Target, a four helix bundle protein from Lewinellaceae: MEYMKLEKIDAYVHAHQLGNEIWELVDQWESFARWSIGIQITKSADSISANIAEGFGRYYKKEKIRFYRYGSGSVWETREWLIKAKQRKLIPDQQADALISGVEELPKMINRLILYTNQKLNH

Starting minibinder, 65 residues: MKKLSILGLWYLLYLYKKYSKDKKKRKKLEKEFQEQYDYFKKNGEEKKIRTIKYIVRHYGIKIKL

Folding the sequences together gives this model.
């Protein structure tokens, strides 16, 4: 059986990169924004890749899929925080549009990972 | 040519979707994806290559891979 590496999973690699981009952005915010919406967005963004990594590490496919779905929930939360950050002028429009565009690809990538996991694993 | 960051590549996708009915602008964006891909491939920028491949394949953007 072919061993799949975490760094080969598109959803993980993409979510990890987006979490780092969001961290770098929030690190630049003034104190009020950083300790309010900044806490929320960094937590939800990092949770995407963290949930995928945890699902990857689980043995049983139902547990894997459960954690991948938690990752999907964190995607939608992160998207909401990005919309609020844009509306509150915490992110320039171009950066916000770029981040939202990238985040919106994650549910598609996670769905493919779930389908792959369900089809290829028998346990 | 300005080499783009990962966020820059996602911004190109945003523009591509924004200009869904502007044939001229979409053609320009396809050329930009090709130029970025060629640069990143020559320079071994694996994460950016991966991102461009995802975008062009998923959105049917015609570039030479």
């Amino acid at each position: 059986m072919e061993y799949m590496k975490l760094e080969k999973i598109d959803a993980y690699v993409h979510a990890h990169q987006l979490g780092n981009e969001i961290w770098e952005l929030v690190d630049q915010w003034e104190s009020f924004a950083r300790w309010s919406i900044g806490i929320q967005i960094t937590k939800s963004a990092d949770s995407i890749s963290a949930n995928i990594a945890e699902g990857f590490g689980r043995y049983y496919k139902k547990e894997k899929i459960r954690f991948y779905r938690y990752g999907s929930g964190s995607v939608w939360e992160t998207r909401e925080w990005l919309i609020k950050a844009k509306q509150r002028k915490l992110i320039p429009d171009q950066q916000a549009d770029a981040l939202i565009s990238g985040v919106e690809e994650l549910p598609k990538m996670i769905n493919r990972l779930i389908l792959y996991t369900n089809q290829k694993l028998n346990h | 040519m300005k080499k783009l960051s990962i966020l820059g590549l996602w911004y190109l996708l945003y523009l591509y979707k924004k200009y869904s009915k502007d044939k001229k602008k979409r053609k320009k964006l396809e050329k930009e994806f090709q130029e970025q891909y060629d640069y990143f491939k020559k320079n071994g920028e694996e994460k950016k290559i991966r991102t461009i491949k995802y975008i062009v394949r998923h959105y049917g953007i015609k570039i030479k891979l």

The site spans two helical stretches of the target, roughly E7 to E21 and Q94 to R112. A nonpolar patch at L18, A98, L99 and G102 is flanked by charged residues, including D10, E104 and E105. The binder meets this surface with helices 1 and 3.

Every structure and outcome here is computed, by comparing predicted interfaces, and none is measured. Each step modifies the template, the best design so far.

## Step 1: Y19H+Y54D

Binder Y19 is in a loop with no lasting target contact. Y54, on helix 3, hydrogen-bonds to target E105 and rests against E105 and M109. The Y19H+Y54D form is predicted to perform far worse than the template. It has no reliable pose, and the loss of the Y54 contacts is the likelier cause.

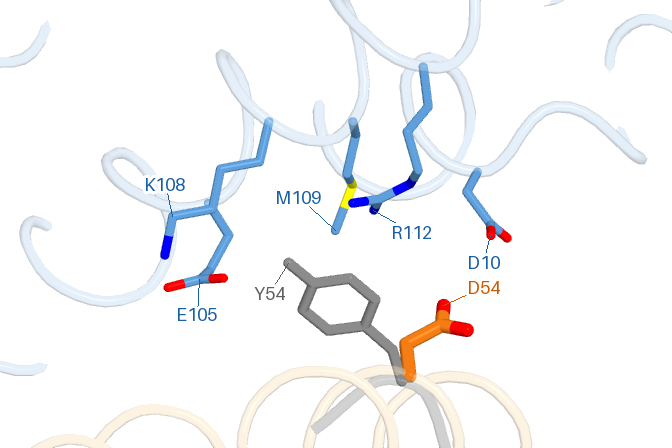
Y54D laid onto the earlier pose, with the old side chain gray, the new one orange, and target D10, E105, M109 and R112 blue. Here and below, any dashes link polar atoms that lie close in one sampled model; the discussion ignores those that don't recur across predictions.

## Step 2: Y54D

Y54D now comes alone, again removing the ring that meets target E105 and M109. Carrying it, the modelled complex appears far less stable than the template. The binder cannot be placed with confidence. Y54D is thus enough for a large loss in this background, perhaps because it trades packing for a negative charge near target D10 and E105.

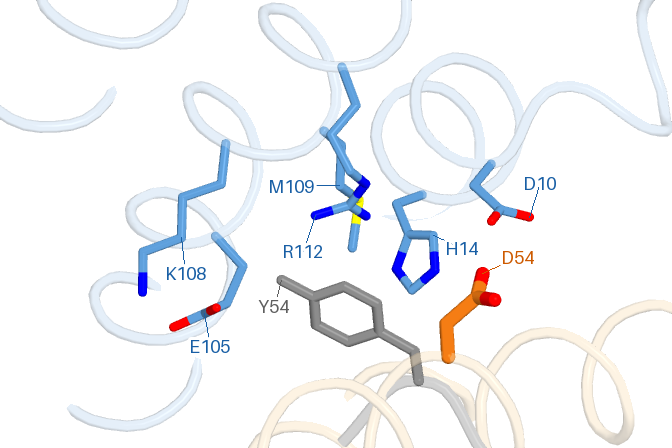
Y54D with target D10, H14, E105, K108, M109 and R112.

## Step 3: K47E+T51I

On binder helix 3, K47 and T51 only graze target Q17. K47E+T51I is expected to improve binding, and the pair enters the template. E47 lightly brushes target V13 and Q17, I51 stays at the edge of Q17, and binder I6 gains contact with Q17. These small shifts neither explain the gain well nor show which substitution matters.

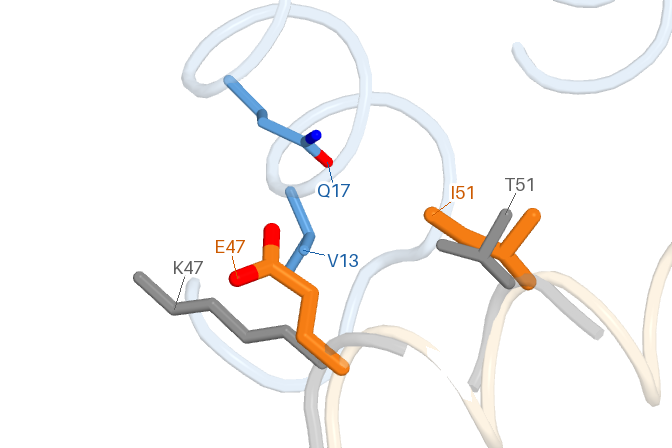
K47E+T51I with target V13 and Q17.

## Step 4: L13R+I51M

Binder L13, on helix 1, lies against target E105, while I51 skims target Q17. After L13R+I51M, the predicted affinity is far lower. No dependable pose emerges. Arginine might seem a natural partner for E105, but it may sacrifice useful leucine packing; the methionine could also be responsible.

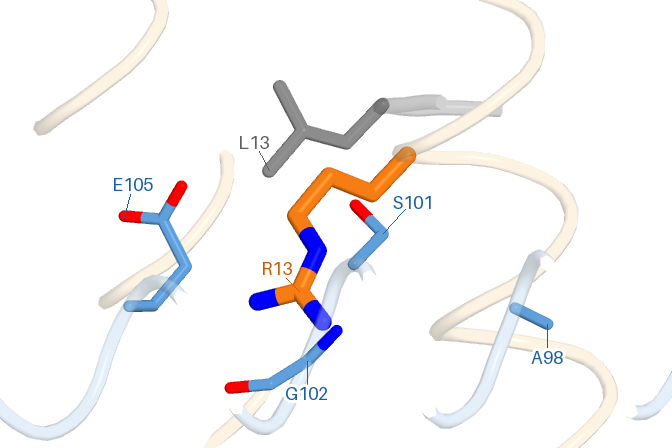
L13R with target A98, S101, G102 and E105.

## Step 5: R50G

R50, on binder helix 3, forms a salt bridge with target D10, hydrogen-bonds to the backbone of target K8 and leans on V13. The R50G form is predicted to perform worse than the template. G50 keeps no steady hold on the target. Losing the arginine's reach and charge probably accounts for this, and glycine may also loosen the helix.

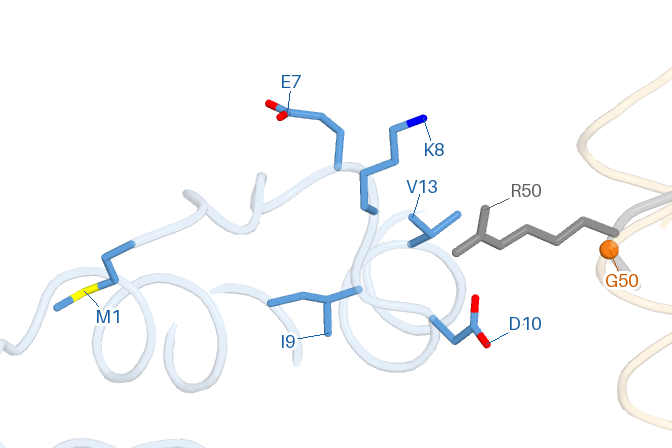
R50G with target K8, D10, V13 and their neighbors.

## Step 6: Y14K+R50L

Binder Y14, on helix 1, rests on target D97, and R50 engages target K8, D10 and V13. With Y14K+R50L, the modelled complex appears much less stable than the template. Its pose is uncertain. Like glycine, leucine cannot supply the polar bonds of R50, though its share of the loss cannot be separated from that of Y14K.

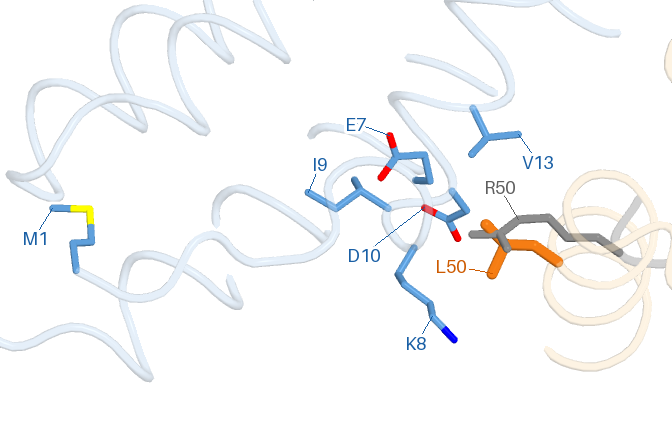
R50L with target K8, D10, V13 and their neighbors.

## Step 7: L13N+Y59F

Binder L13 and Y59 both lie against target E105, and Y59, on helix 3, also hydrogen-bonds to target E105 and K108. L13N+Y59F is expected to weaken binding greatly. There is no trustworthy pose to inspect. Asparagine offers less nonpolar surface and phenylalanine lacks the hydrogen-bonding hydroxyl, so either could undermine the hold around E105.

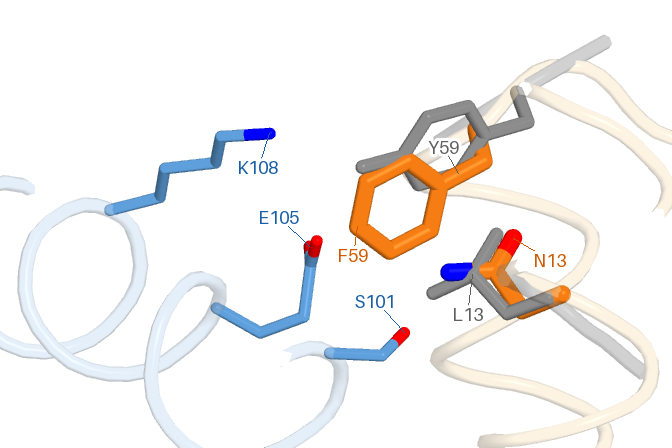
L13N+Y59F laid onto the earlier pose, with target S101, E105 and K108.

## Step 8: Y59R

This substitution replaces only the binder tyrosine that bonds to target E105 and K108. After Y59R, the predicted affinity is higher, and R59 is carried forward. It forms a salt bridge with E105, suggesting that a positive charge suits this glutamate better than a hydroxyl does. Binder W10 and I51 settle against target Q17, and binder L13 against target S101. Meanwhile, binder K17 loses its bridge to E105, and Y54 lets go of E105.

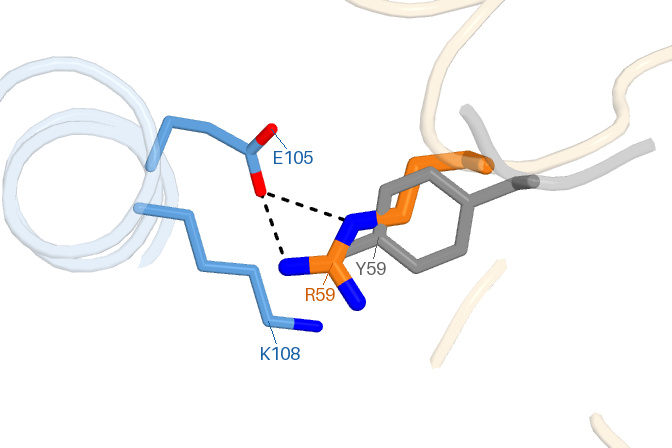
Y59R with target E105 and K108.

## Step 9: Y14N

In the template, binder Y14 both touches and hydrogen-bonds to target D97. Against the target, the Y14N form is predicted to perform worse. N14 still touches D97 and bonds to target S101. Binder W10 shifts from target Q17 toward H14 and L99, and binder Y11 leaves target A98. The small amide apparently cannot make up for the ring and its bond to D97.

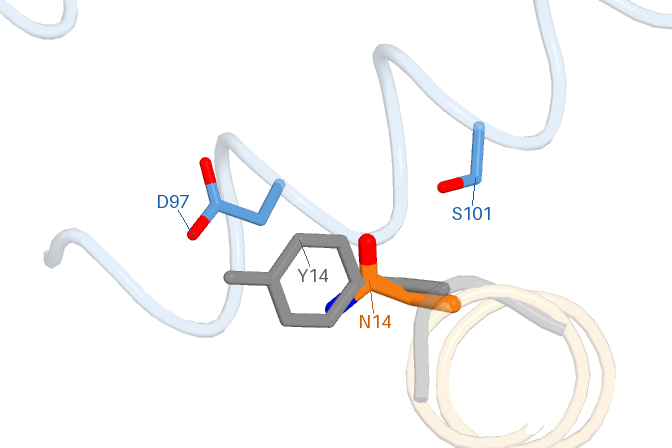
Y14N with target D97 and S101.

## Step 10: W10F+H58R

W10, on binder helix 1, covers target Q17, L18, A98 and G102. H58, on helix 3, just reaches target R112. Carrying W10F+H58R, the modelled complex appears more stable, and it becomes the template.

F10 fits against target H14, L18, A98 and G102. R58 forms a salt bridge with target E105, although it also lies against the like-charged K108. Binder I6 gains target E21, and binder E47 trades its hydrogen bond to target Q17 for packing. The smaller ring may fit the patch better, the new bridge may help, or both.

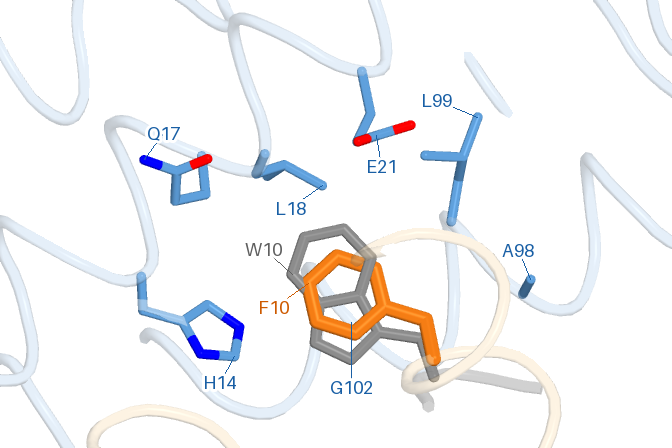
W10F with target H14, Q17, L18, A98 and G102.

## Step 11: Y54D+R58H

Binder Y54 now touches only target M109, while R58 bridges to target E105 beside K108. Y54D+R58H is expected to weaken binding sharply. D54 touches M109 but sits close to target D10, another acid. H58 keeps a hydrogen bond to E105 in place of the salt bridge, and binder Y14 loses its bond to target D97. Adding an acid while removing a positive charge plausibly suits this acidic surface poorly.

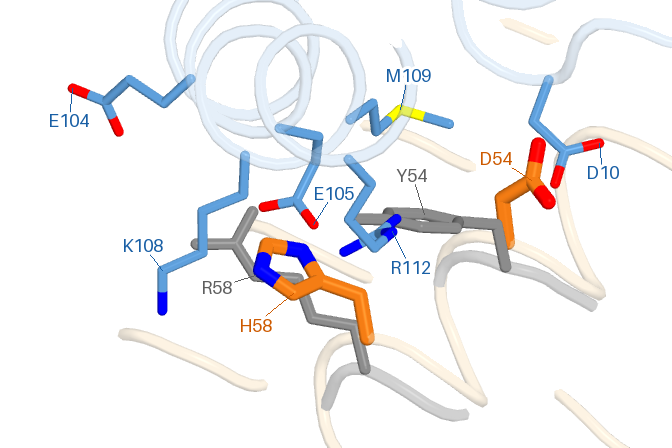
Y54D+R58H with target D10, E105, K108, M109 and R112.

## Step 12: G8S+Y54D

Binder G8, in helix 1, has no persistent target contact, and Y54 rests on target M109. After G8S+Y54D, the predicted affinity is higher, and both substitutions join the template.

D54 is still near target D10, but now forms a salt bridge with target R112. S8 stays off the interface, while binder M1 gains target Q94 and binder S5 and L7 gain target E21. All the earlier D54 variants have H58 and G8. Here R58 may offset the acid's charge, or serine may steady helix 1, and the comparison cannot separate these explanations.

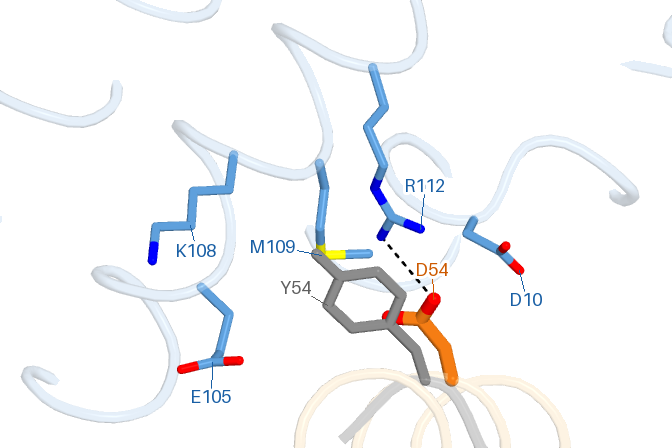
Y54D with target D10, E105, K108, M109 and R112.

## Step 13: S20G

S20 sits in a binder loop without a regular target partner. The S20G form is predicted to perform about on a par with the template, which stays unchanged. G20 also makes no lasting contact, and binder K17 picks up target S101. This loop position seems to matter little to the interface.

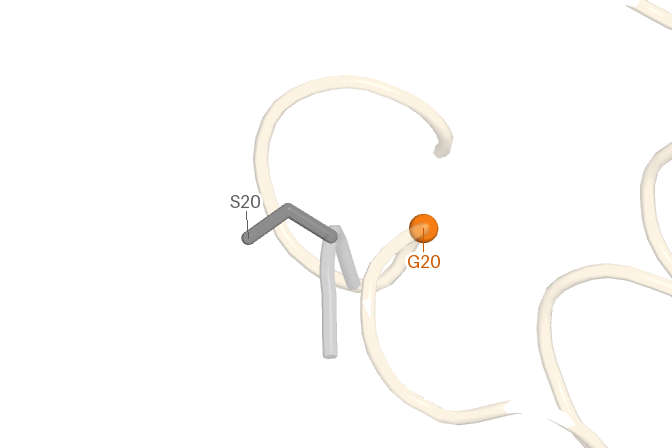
S20G, with no target residue near enough to draw.

## Step 14: E47Q+R58Q

Binder E47 touches target V13 and hydrogen-bonds to Q17. Binder R58 bridges to target E105 and lies along M109 and the like-charged R112. With E47Q+R58Q, the modelled complex appears less stable than the template.

Q47 preserves much of what E47 does, and Q58 hydrogen-bonds to target E105 and R112. However, E105 loses its salt bridges to binder positions 58 and 17. Neutral hydrogen bonds may be a poor exchange for that charge pairing, though neither substitution is tested alone.

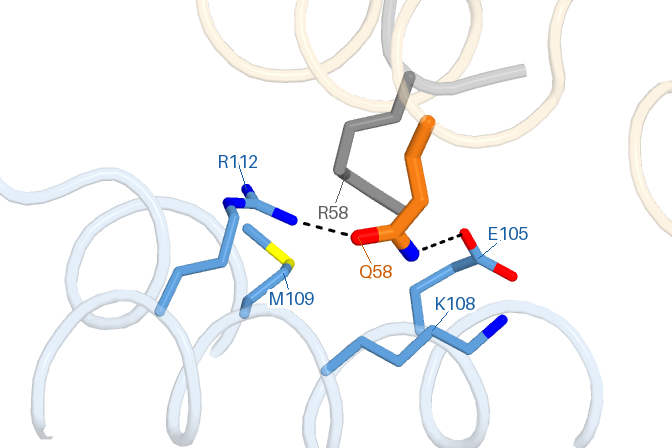
R58Q with target E105, K108, M109 and R112.

## Step 15: L4Y

L4, in the binder's opening loop, makes no sustained contact with the target. L4Y is expected to improve binding and is carried forward. Y4 makes none either. Binder L7 moves from target E21 to Q95 and A98, binder M1 gains Q95, and binder S5 loses its bond to E21. The benefit may be indirect, through the seating of the start of helix 1.

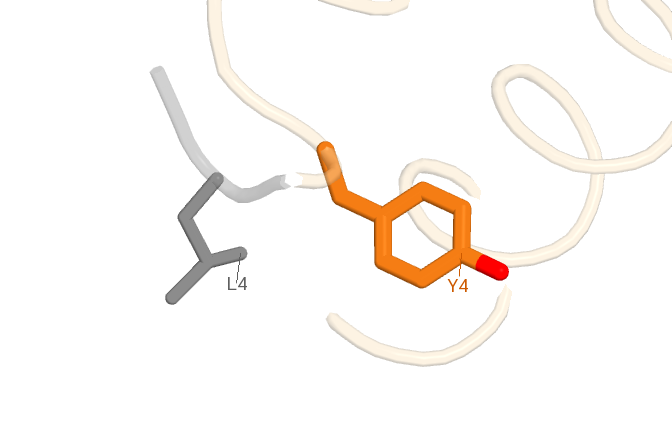
L4Y, with the old binder laid onto the new pose and no target residue close enough to draw.

## Step 16: F10W+R58L

Binder F10 covers target H14, L18, A98 and G102, and R58 pairs with target E105 beside M109 and R112. After F10W+R58L, the predicted affinity is lower. W10 adds a hydrogen bond to H14 and reaches target E21 and L99, whereas L58 scarcely meets E105. The wider footprint of tryptophan does not secure a better result. The lost salt bridge is a plausible cause, consistent with steps 11 and 14, but the larger ring may contribute.

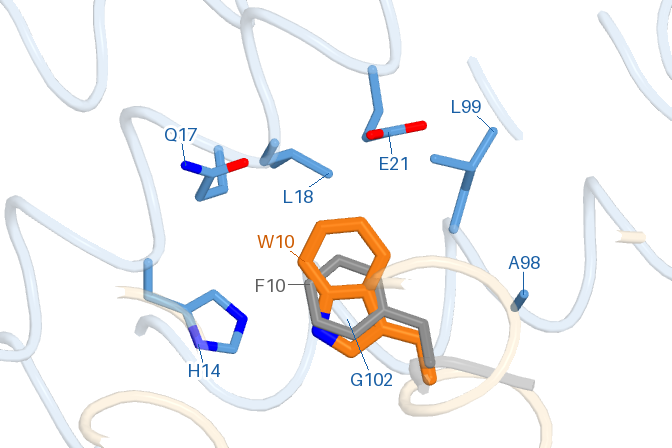
F10W with target H14, L18, E21, A98, L99 and G102.

## Step 17: M1S+Y14L

Binder M1, at the tip of the opening loop, lies against target Q94 and Q95, and Y14 against target D97. The M1S+Y14L form is predicted to perform far worse than the template. It finds no convincing pose. Both substitutions shrink side chains at the same end of the site, and step 9 suggests that losing Y14 is at least part of the cost.

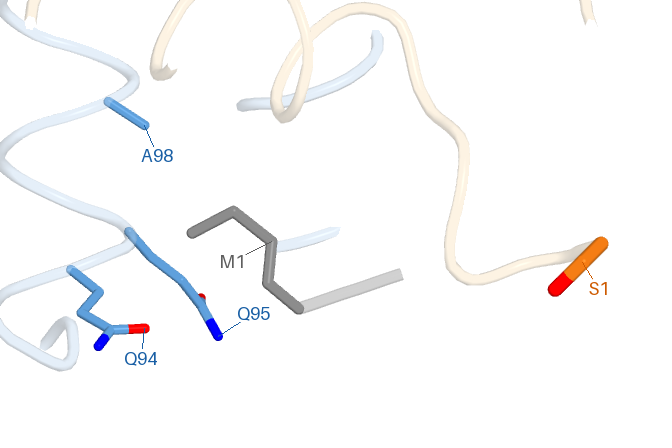
M1S laid onto the earlier pose, with target Q94, Q95 and A98.

## Step 18: K48N

K48, on binder helix 3, has no consistent target partner. Carrying K48N, the modelled complex appears less stable than the template. N48 brushes target Q17. Binder M1 loses target Q94 and Q95, and binder L7 exchanges Q95 for target E21. Local contacts do not explain the decline, although asparagine's weaker preference for helices could play a part.

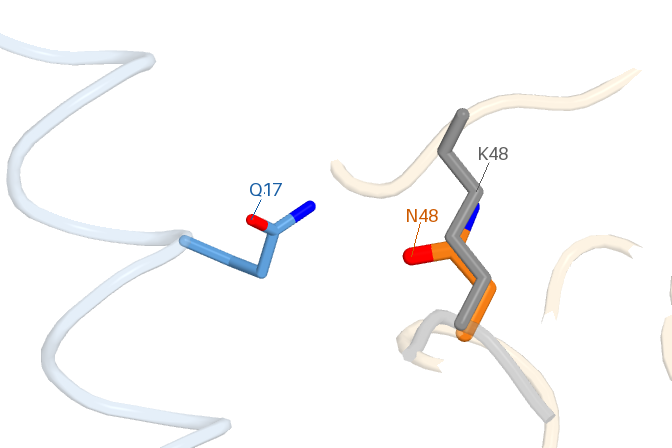
K48N with target Q17.

## Step 19: F40W

F40 belongs to binder helix 2 and does not steadily engage the target. F40W is expected to leave binding about as it is, so the template is kept. W40 also stays off the interface, and the position seems to tolerate a larger ring.

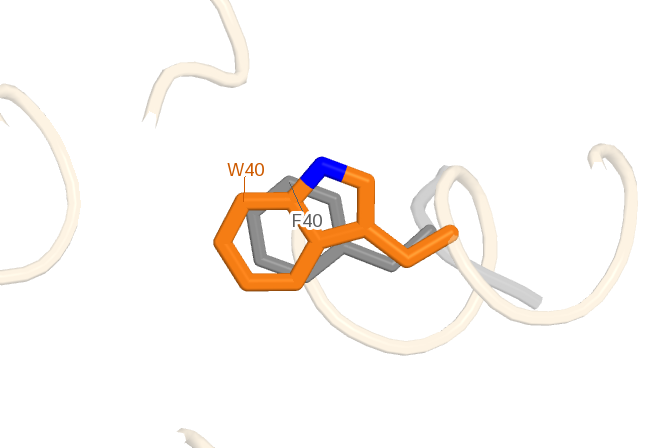
F40W, with no target residue within drawing range.

## Final design

The best design is that of step 15, carrying L4Y+G8S+W10F+K47E+T51I+Y54D+H58R+Y59R. It is predicted to bind far better than the start, and its interface is modelled with confidence.

Final sequence: MKKYSILSLFYLLYLYKKYSKDKKKRKKLEKEFQEQYDYFKKNGEEEKIRIIKDIVRRRGIKIKL

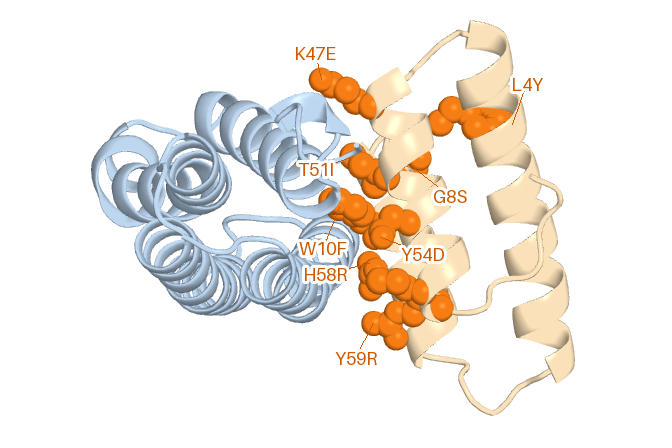
The whole final complex, with the target pale blue, the binder pale orange and the side chains that differ from the start as orange spheres.

## What this target wants

On binder helix 1, the predictions favor nonpolar and aromatic side chains. F10 covers target H14, L18, A98 and G102, supported by binder I6, L7, Y11 and L13, with Y14 against target D97. Every variant that replaces L13 or Y14 fares worse, though only Y14 is changed alone.

Around that patch, they favor long, positive side chains facing the target's acids: R50 for target D10, K17 for target E104 and E105, and R58 and R59 for E105. Single substitutions support arginine at 50 and 59, while the case for 58 rests on pairs. Binder E47 and I51, favored together, supply a hydrogen bond and packing around target V13 and Q17.

Aspartate at binder position 54 can pair with target R112, but it lies near target D10 and is favored only alongside S8 and R58. Outside the direct contacts, the binder does better with tyrosine than leucine at 4, and with lysine than asparagine at 48. The predictions argue against combining D54 with G8 and H58, removing the ring at 14, or replacing the interface arginines with neutral residues.